The target is the toxin-antitoxin system YwqK family antitoxin from Actinomycetes, or possibly one domain of it.

Target sequence: MAEEYFKDGTVSGVGEYLDGERHGPWTFYFKNGSVKARGSYDSGQLDGEWIWHREAGGLLQQGAFVDGLQHGRWQRWHDTGNRLDDGFFERGKKSGEWVTYDKAGVEAKRKVYR

Starting nanobody, numbered sequentially along the chain: QLQLVETGGGLVKPGGSLRLSCVVSGFEVFDYGMAWVRQAPGKELEWVSSIYGLIGKIYYEDSVKGRFTISTDNAKNTLYLQMSSLKPEDTAVYYCARLPLGPIGRRYWGQGTQVTVSS

The two are predicted to dock like this:
Amino acid sequence: MAEEYFKDGTVSGVGEYLDGERHGPWTFYFKNGSVKARGSYDSGQLDGEWIWHREAGGLLQQGAFVDGLQHGRWQRWHDTGNRLDDGFFERGKKSGEWVTYDKAGVEAKRKVYR
Amino acid sequence: QLQLVETGGGLVKPGGSLRLSCVVSGFEVFDYGMAWVRQAPGKELEWVSSIYGLIGKIYYEDSVKGRFTISTDNAKNTLYLQMSSLKPEDTAVYYCARLPLGPIGRRYWGQGTQVTVSS
Repeated sequence: MAEEYFKDGTVSGVGEYLDGERHGPWTFYFKNGSVKARGSYDSGQLDGEWIWHREAGGLLQQGAFVDGLQHGRWQRWHDTGNRLDDGFFERGKKSGEWVTYDKAGVEAKRKVYR
Repeated sequence: QLQLVETGGGLVKPGGSLRLSCVVSGFEVFDYGMAWVRQAPGKELEWVSSIYGLIGKIYYEDSVKGRFTISTDNAKNTLYLQMSSLKPEDTAVYYCARLPLGPIGRRYWGQGTQVTVSS
């Protein structure tokens, strides 16, 4: 387990390296020690499922990467904890139907990406 | 195909103002961290400012605080840098960048726009 640090010496990230590149599971932190992001790397590229959190707690966004590109279902949340939007990426681009919600959780918009 | 195209550079006298624009296609600026970076002649790249639409955070390098303003227009998918009180030390090629989603990852760049501050 290797550690990375903010300028003030607090831990900013924890994980492993392979051949000088981040590899396998990694956890990143805000300066206050709460989890900022968690997921995996494959030889320096984001790989598999990733979860981001807001500094105050709760989810910010979640989704996966294939070959370092966003792929599959992605979801994002308002600072209230309600869903912000939901849709799919294909090879780093939004695809299919995306639904956006207001802070009260009510559907506000739909958009189809080709 | 991701594209970032910077415009708005030019020659301006010290104390003057410019607004740089970066028109983006292939992704939405709200979804990612976006940044302005610059490279003065013979120097390394210097980060200037970043904006994270999803979390609503804006950051500035100390020497430009109070003089530069970063912003986006999500409907036009465009990133801006409003520069005022320009100084000769601000002379550089300015690049628009999409920041990596992780701490190390793929960064995408525009071709840059020249800003020259000279009397």

Every structure and every effect on binding described here comes from computation, and none has been measured in an experiment.

The first variant changes Leu54 to Phe in the binder's CDR2 loop, where the leucine rests against target Leu60, Gln61 and Arg76. Its predicted affinity for the target is lower than that of the starting design. The model cannot place this variant reliably, so its contacts are unknown. A rigid aromatic ring may simply be too bulky for a spot that accommodates leucine. The starting design remains the parent sequence, meaning the best design so far, on which the next variant is built.

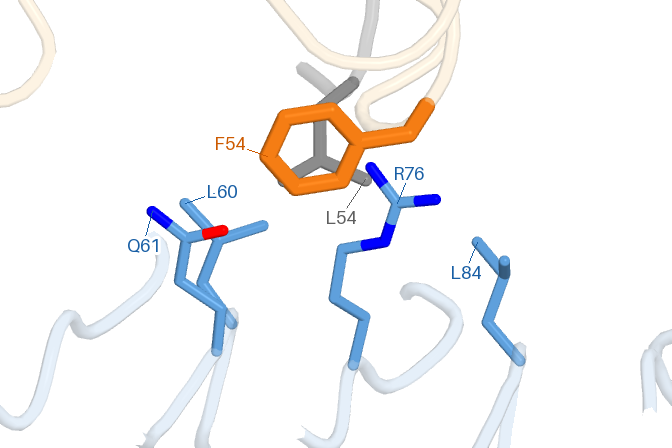
Leu54 to Phe is shown with the old side chain in gray, the new one in orange, and target Leu60, Gln61, Arg76 and Leu84 in blue. Only one of the repeated predictions is pictured each time, with dashes for its possible hydrogen bonds; the text counts only contacts that most of the models share.

Next door in CDR2, Ile55 to Glu replaces a side chain that lies against target Leu60. This replacement is expected to improve binding greatly. The glutamate still touches Leu60, and over in CDR1, binder Glu28 now packs against target Tyr113. No salt bridge appears at position 55, so the local contacts do not explain the size of the gain. One possibility is that the site is partly exposed to water and suits a side chain with a carbon stem for packing and a polar tip. Glu55 is carried forward.

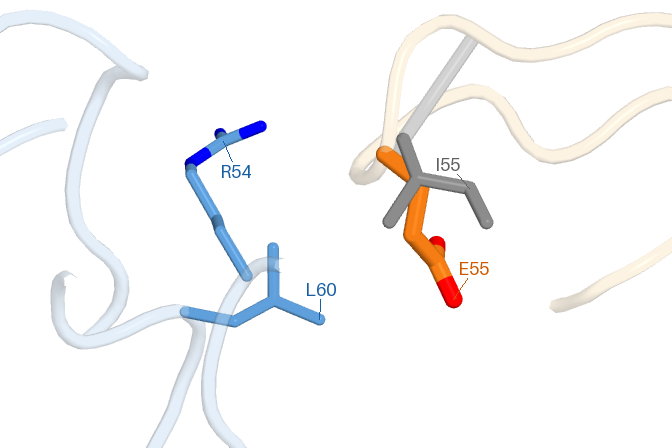
Ile55 to Glu is shown beside target Arg54 and Leu60.

Glu28 to Arg reverses a charge in CDR1. The glutamate forms salt bridges with target Lys94 and Lys111, hydrogen bonds to Tyr113, and lies against both Lys94 and Tyr113. In this binder, the replacement is predicted to reduce binding sharply. No dependable bound arrangement emerges, but the chemistry suggests a cause: arginine gives up both salt bridges and would bring a positive charge toward two lysines. The parent sequence keeps Glu28.

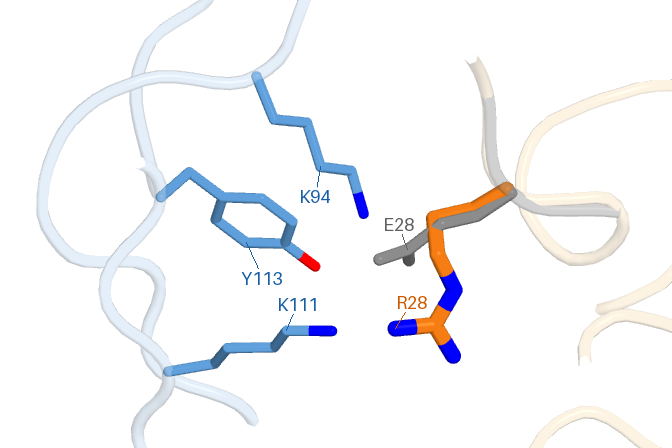
Glu28 to Arg is overlaid on the parent's pose, with target Lys94, Lys111 and Tyr113.

The next variant combines Glu28 to Asp with Ile104 to Gly. Glu28 engages target Lys94, Lys111 and Tyr113, while Ile104, in CDR3, leans on target Arg22. Relative to the parent sequence, computed affinity is much higher. Asp28 retains the Lys94 salt bridge and the Tyr113 hydrogen bond but lets go of Lys111, and Gly104 only grazes target Arg22, Gly44 and Leu46. Elsewhere, binder Leu101 gains a backbone hydrogen bond with target Trp52, and binder Asp31 settles against target Arg76, although it also comes near the like charge of target Asp85. Glycine may let CDR3 seat itself better, or the shorter acid may draw CDR1 closer, but the two effects cannot be separated. Both replacements join the parent sequence.

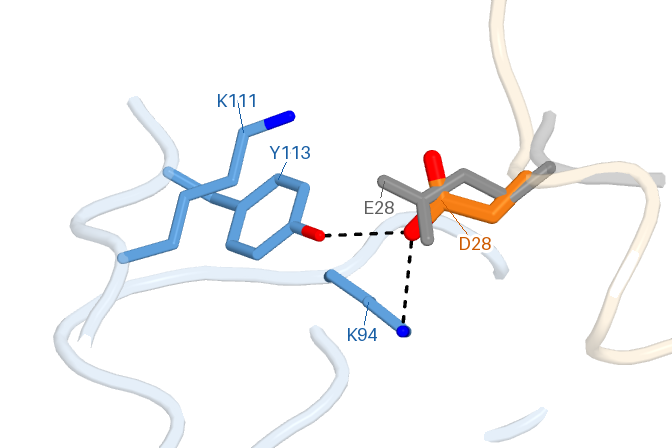
Glu28 to Asp is shown with target Lys94, Lys111 and Tyr113.

Pro103 to Asp alters a CDR3 residue that sits against target Phe28 and makes backbone hydrogen bonds with target Arg22 and Tyr41. The replacement is expected to weaken binding severely. The modelled complex is too uncertain to read contacts from. Proline both restrains a loop and offers a nonpolar face to an aromatic ring, and aspartate probably serves neither purpose. Pro103 stays.

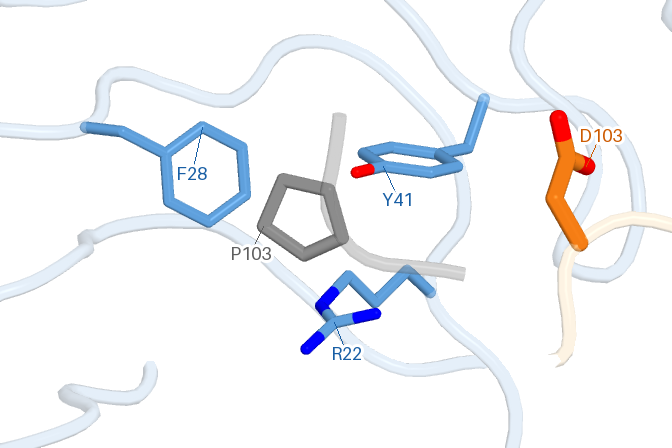
Pro103 to Asp is superimposed on the parent's pose, near target Arg22, Phe28 and Tyr41.

One residue earlier, Gly102 to Ala adds a methyl group where the glycine only brushes target Tyr41 and Leu46. In this binder, the replacement boosts predicted binding. Ala102 packs against target Leu46 and Trp50, so the methyl likely fills a small hydrophobic hollow, and it may also make the loop less floppy. Ala102 becomes part of the parent sequence.

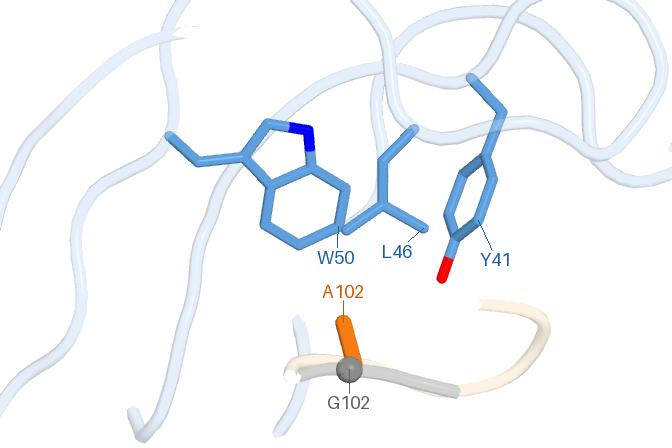
Gly102 to Ala is shown among target Tyr41, Leu46 and Trp50.

Pro103 to Ile puts a branched hydrophobic residue in place of the proline, which in the current parent touches target Phe28 and has a backbone hydrogen bond with Tyr41. The variant's modelled affinity is far below the parent's. Ile103 leaves both partners, instead lying against target Arg22 and making a backbone hydrogen bond with it. The disturbance spreads: binder Tyr32 loses its packing with target Gln70, Ala102 comes away from target Trp50, and binder Arg106 loses its hydrogen bond to the backbone of target Asp67. Hydrophobicity alone seems insufficient here, which suggests that proline's ring shapes the loop for its neighbors. The parent sequence is unchanged.

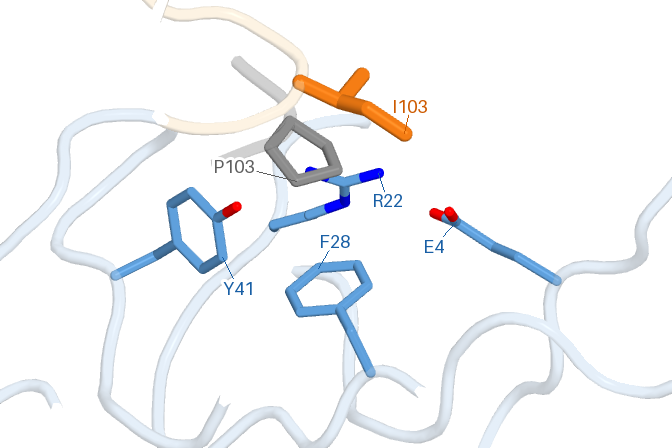
Pro103 to Ile is shown with target Glu4, Arg22, Phe28 and Tyr41.

Back in CDR1, Phe30 to Met exchanges a ring that rests on target Leu84 for a flexible chain. This is expected to leave binding about as it is. Met30 finds no lasting partner, and binder Leu54 loses its packing with target Leu60 and Gln61, while binder Leu101 gains packing with target Trp52. These shifts may offset one another, or the Leu84 contact may contribute little. Phe30 is retained.

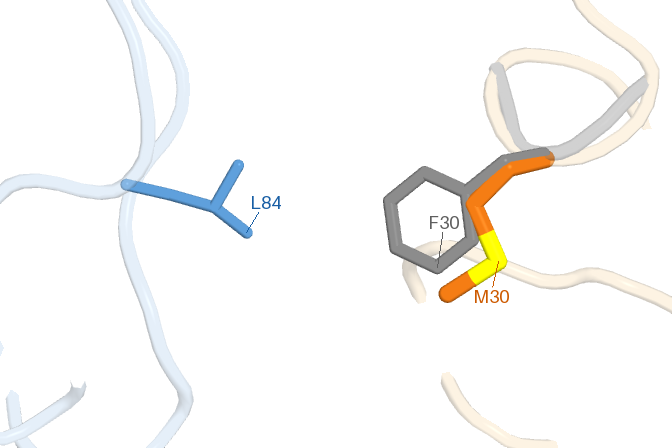
Phe30 to Met is shown next to target Leu84.

Glu55 to Gln removes the charge from the CDR2 residue that touches target Leu60, while nearly preserving its shape. In this binder, the replacement makes no appreciable difference to computed binding. Gln55 keeps the Leu60 contact, and binder Leu101 again picks up packing with target Trp52. Since the neutral amide does about as well as the acid, the earlier gain over isoleucine probably reflects polarity or shape more than negative charge. The parent sequence keeps Glu55.

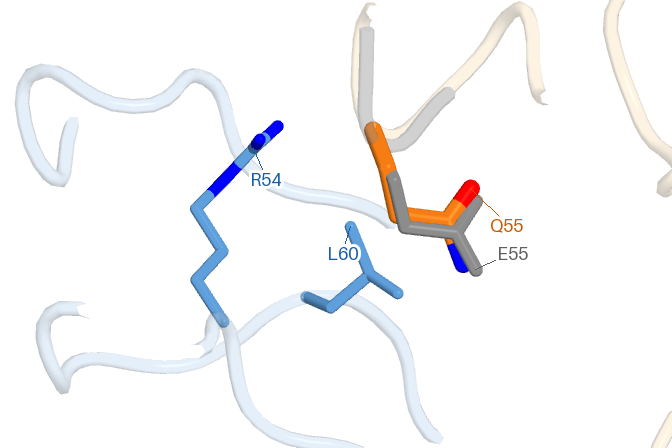
Glu55 to Gln is shown beside target Arg54 and Leu60.

Another variant pairs Tyr32 to Asn in CDR1 with Leu101 to Ser in CDR3. The old residues converge on target Gln70: the tyrosine packs against it and hydrogen bonds to it, and the leucine touches both it and target Phe65. Predicted affinity is much lower than for the parent sequence. Asn32 has no consistent contact with the target, Ser101 keeps only the backbone hydrogen bond with target Trp52, and binder Arg106 loses its bond to target Asp67. Two short polar side chains probably leave this patch poorly covered, though the loss cannot be assigned to either alone. Neither is kept.

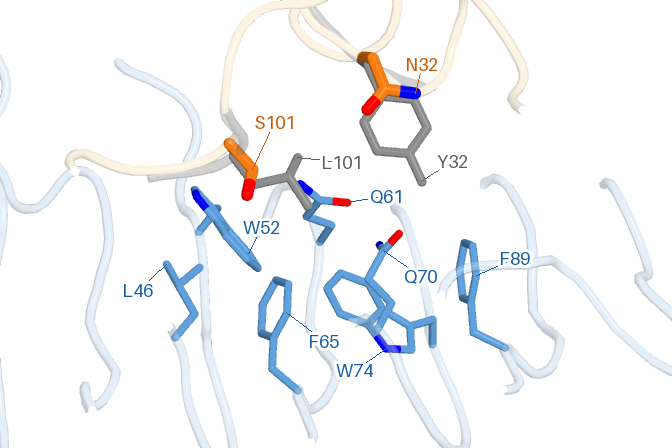
Leu101 to Ser and Tyr32 to Asn are shown with target residues including Trp52, Phe65, Gln70 and Trp74.

Asp28 to Arg is then combined with Leu101 to Phe. The aspartate pairs with target Lys94 and hydrogen bonds to Tyr113, and the leucine contacts target Phe65 and Gln70, with a backbone bond to Trp52. Together, the replacements are expected to weaken binding greatly. The model gives no trustworthy placement for this variant. Repulsion between Arg28 and target Lys94 is a plausible cause, and crowding by the new ring could add to it, but this pair does not reveal what Phe101 does by itself. The parent sequence stands.

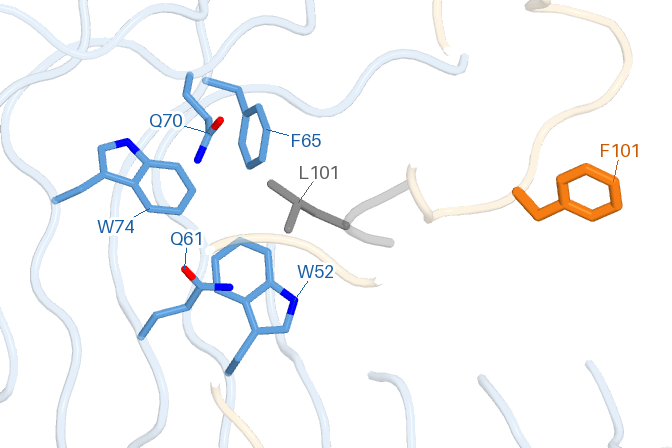
Leu101 to Phe is overlaid on the parent's pose, with target Trp52, Gln61, Phe65, Gln70 and Trp74.

Leu101 to Tyr, made alone, puts an aromatic side chain where the leucine meets target Phe65 and Gln70. Against the parent sequence, this variant has lower computed affinity. Yet Tyr101 keeps the backbone bond with target Trp52, packs against Trp52, Gln61, Phe65, Gln70 and Trp74, and adds a hydrogen bond to Gln70. The contacts alone do not account for the decline. The ring may fit with some strain, or its hydroxyl may give up better interactions with water, so touching more of the target need not mean fitting it better. Leu101 stays.

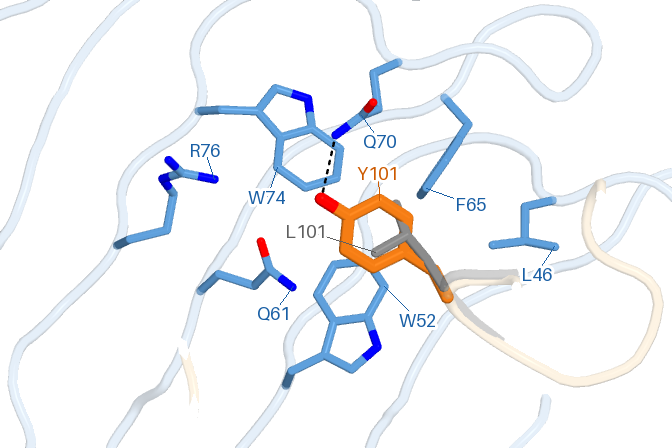
Leu101 to Tyr is shown among target residues including Trp52, Gln61, Phe65, Gln70 and Trp74.

Farther along CDR3, Arg106 to Lys swaps one positive residue for another. The arginine lies along target Leu69 and hydrogen bonds to the backbone of target Asp67. The swap is expected to leave binding essentially unchanged. Lys106 maintains the Leu69 contact without the hydrogen bond, which suggests that this bond adds little, perhaps because water can substitute for it. The parent sequence retains Arg106.

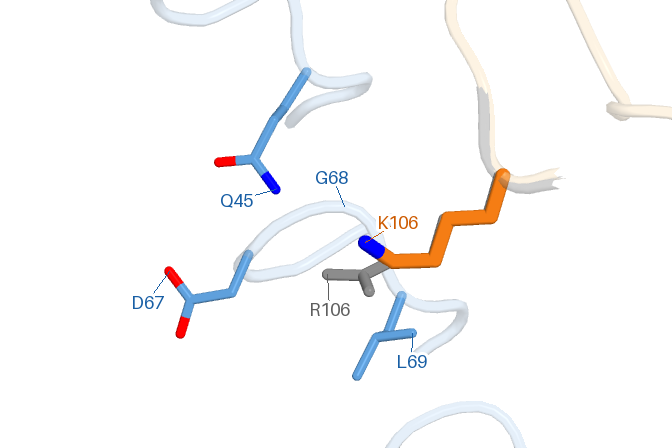
Arg106 to Lys is shown with target Gln45, Asp67, Gly68 and Leu69.

Gly53 to Ala adds a methyl group in CDR2, at a residue with no persistent target contact. In this binder, the replacement is predicted to have little or no effect on binding. Ala53 does not engage the target either. Unlike the methyl at position 102, this one apparently has no target surface to settle against. Gly53 remains.

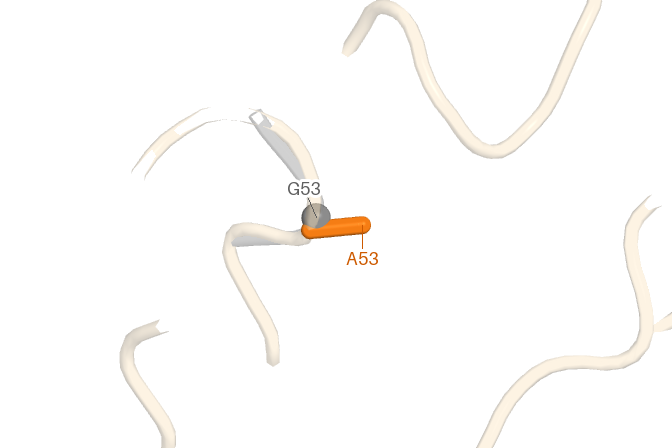
Gly53 to Ala is shown with no target residue near enough to draw.

Asp28 to Arg is now made by itself, at the residue that bonds with target Lys94 and Tyr113. The variant's predicted affinity falls far below that of the parent sequence. Arg28 ends up near the positive charges of target Arg76 and Lys94, and the binder shifts on the target, separating its Phe30 from target Leu84 and its Leu54 from target Gln61. Arginine has now fared badly in place of either acid, which supports the inference that this basic patch calls for a negative partner. Asp28 is kept.

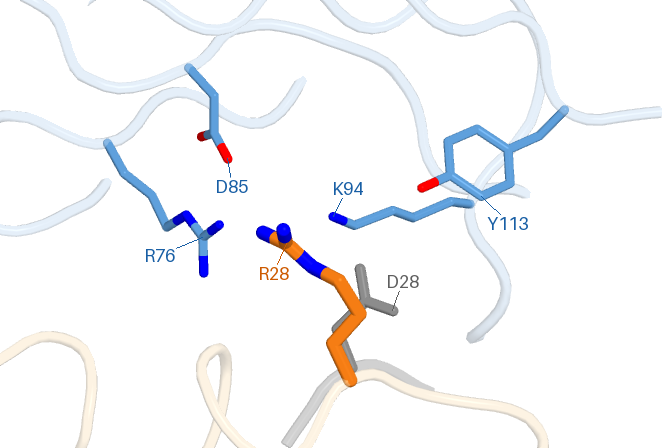
Asp28 to Arg is shown with target Arg76, Asp85, Lys94 and Tyr113.

Ala102 to Trp and Pro103 to Leu together enlarge two adjacent CDR3 residues. The alanine nestles against target Leu46 and Trp50, and the proline touches target Phe28 and has a backbone bond with Tyr41. The pair is expected to weaken binding by a wide margin. Trp102 lies against a different set of target residues, Phe28, Lys36, Ala37 and Trp52, while Leu103 keeps the proline's contacts and adds a backbone bond with target Arg22. Binder Glu55 gains a backbone bond with target Arg54, but Tyr32 loses its packing with target Gln70, and Leu101 and Arg106 lose their hydrogen bonds with target Trp52 and Asp67, respectively. The loop probably rearranges because of the tryptophan's bulk, the missing proline, or both. Neither replacement is adopted.

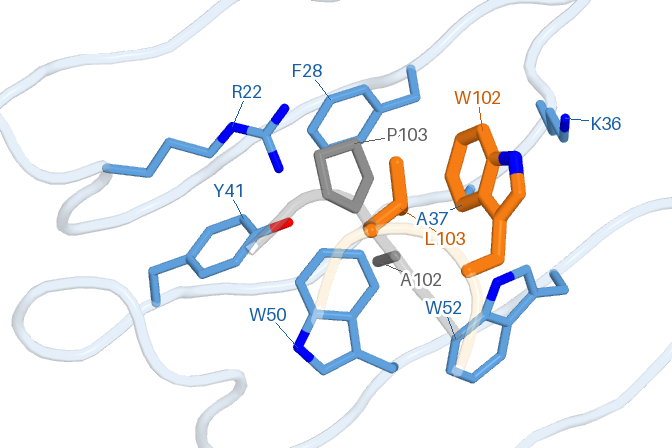
Pro103 to Leu and Ala102 to Trp are shown with target Arg22, Phe28, Lys36, Ala37, Tyr41, Trp50 and Trp52.

The best design overall carries Glu28 to Asp, Ile55 to Glu, Gly102 to Ala and Ile104 to Gly. Its predicted binding is far stronger than that of the starting nanobody, and its interface is modelled with confidence.

Final sequence: QLQLVETGGGLVKPGGSLRLSCVVSGFDVFDYGMAWVRQAPGKELEWVSSIYGLEGKIYYEDSVKGRFTISTDNAKNTLYLQMSSLKPEDTAVYYCARLPLAPGGRRYWGQGTQVTVSS

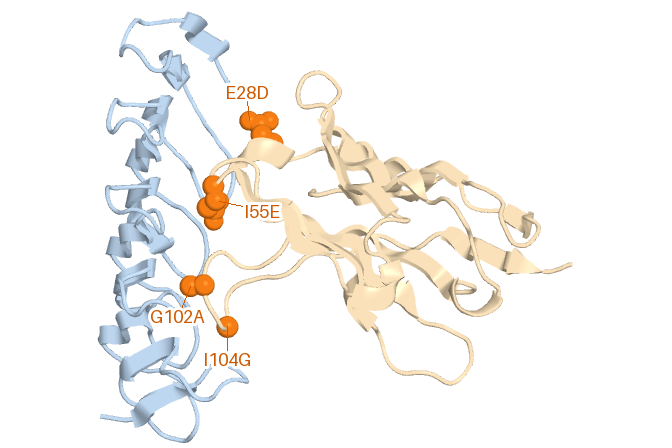
The whole final complex is shown with the target in pale blue, the binder in pale orange, and the side chains that differ from the start as orange spheres.

Against this target, the predictions favor an acidic CDR1, with Asp28 meeting target Lys94 and Tyr113, and Asp31, which is never varied, bridging target Arg76 and Lys94. They favor Tyr32 and a medium-sized aliphatic Leu101 together covering target Gln70 and Phe65. The CDR3 residues that follow do best when compact: alanine at 102 against target Leu46 and Trp50, proline at 103 against target Phe28, and glycine at 104, although that glycine is only introduced alongside Asp28. In CDR2, the preference is for leucine at 54 and a polar glutamate or glutamine at 55, both beside target Leu60. Methionine at 30, alanine at 53 and lysine at 106 are tolerated without clear benefit. The predictions argue against a positive charge at 28, phenylalanine at 54, tyrosine at 101, shrinking 32 and 101 together, and replacing Pro103, whether alone or with a bulky neighbor at 102.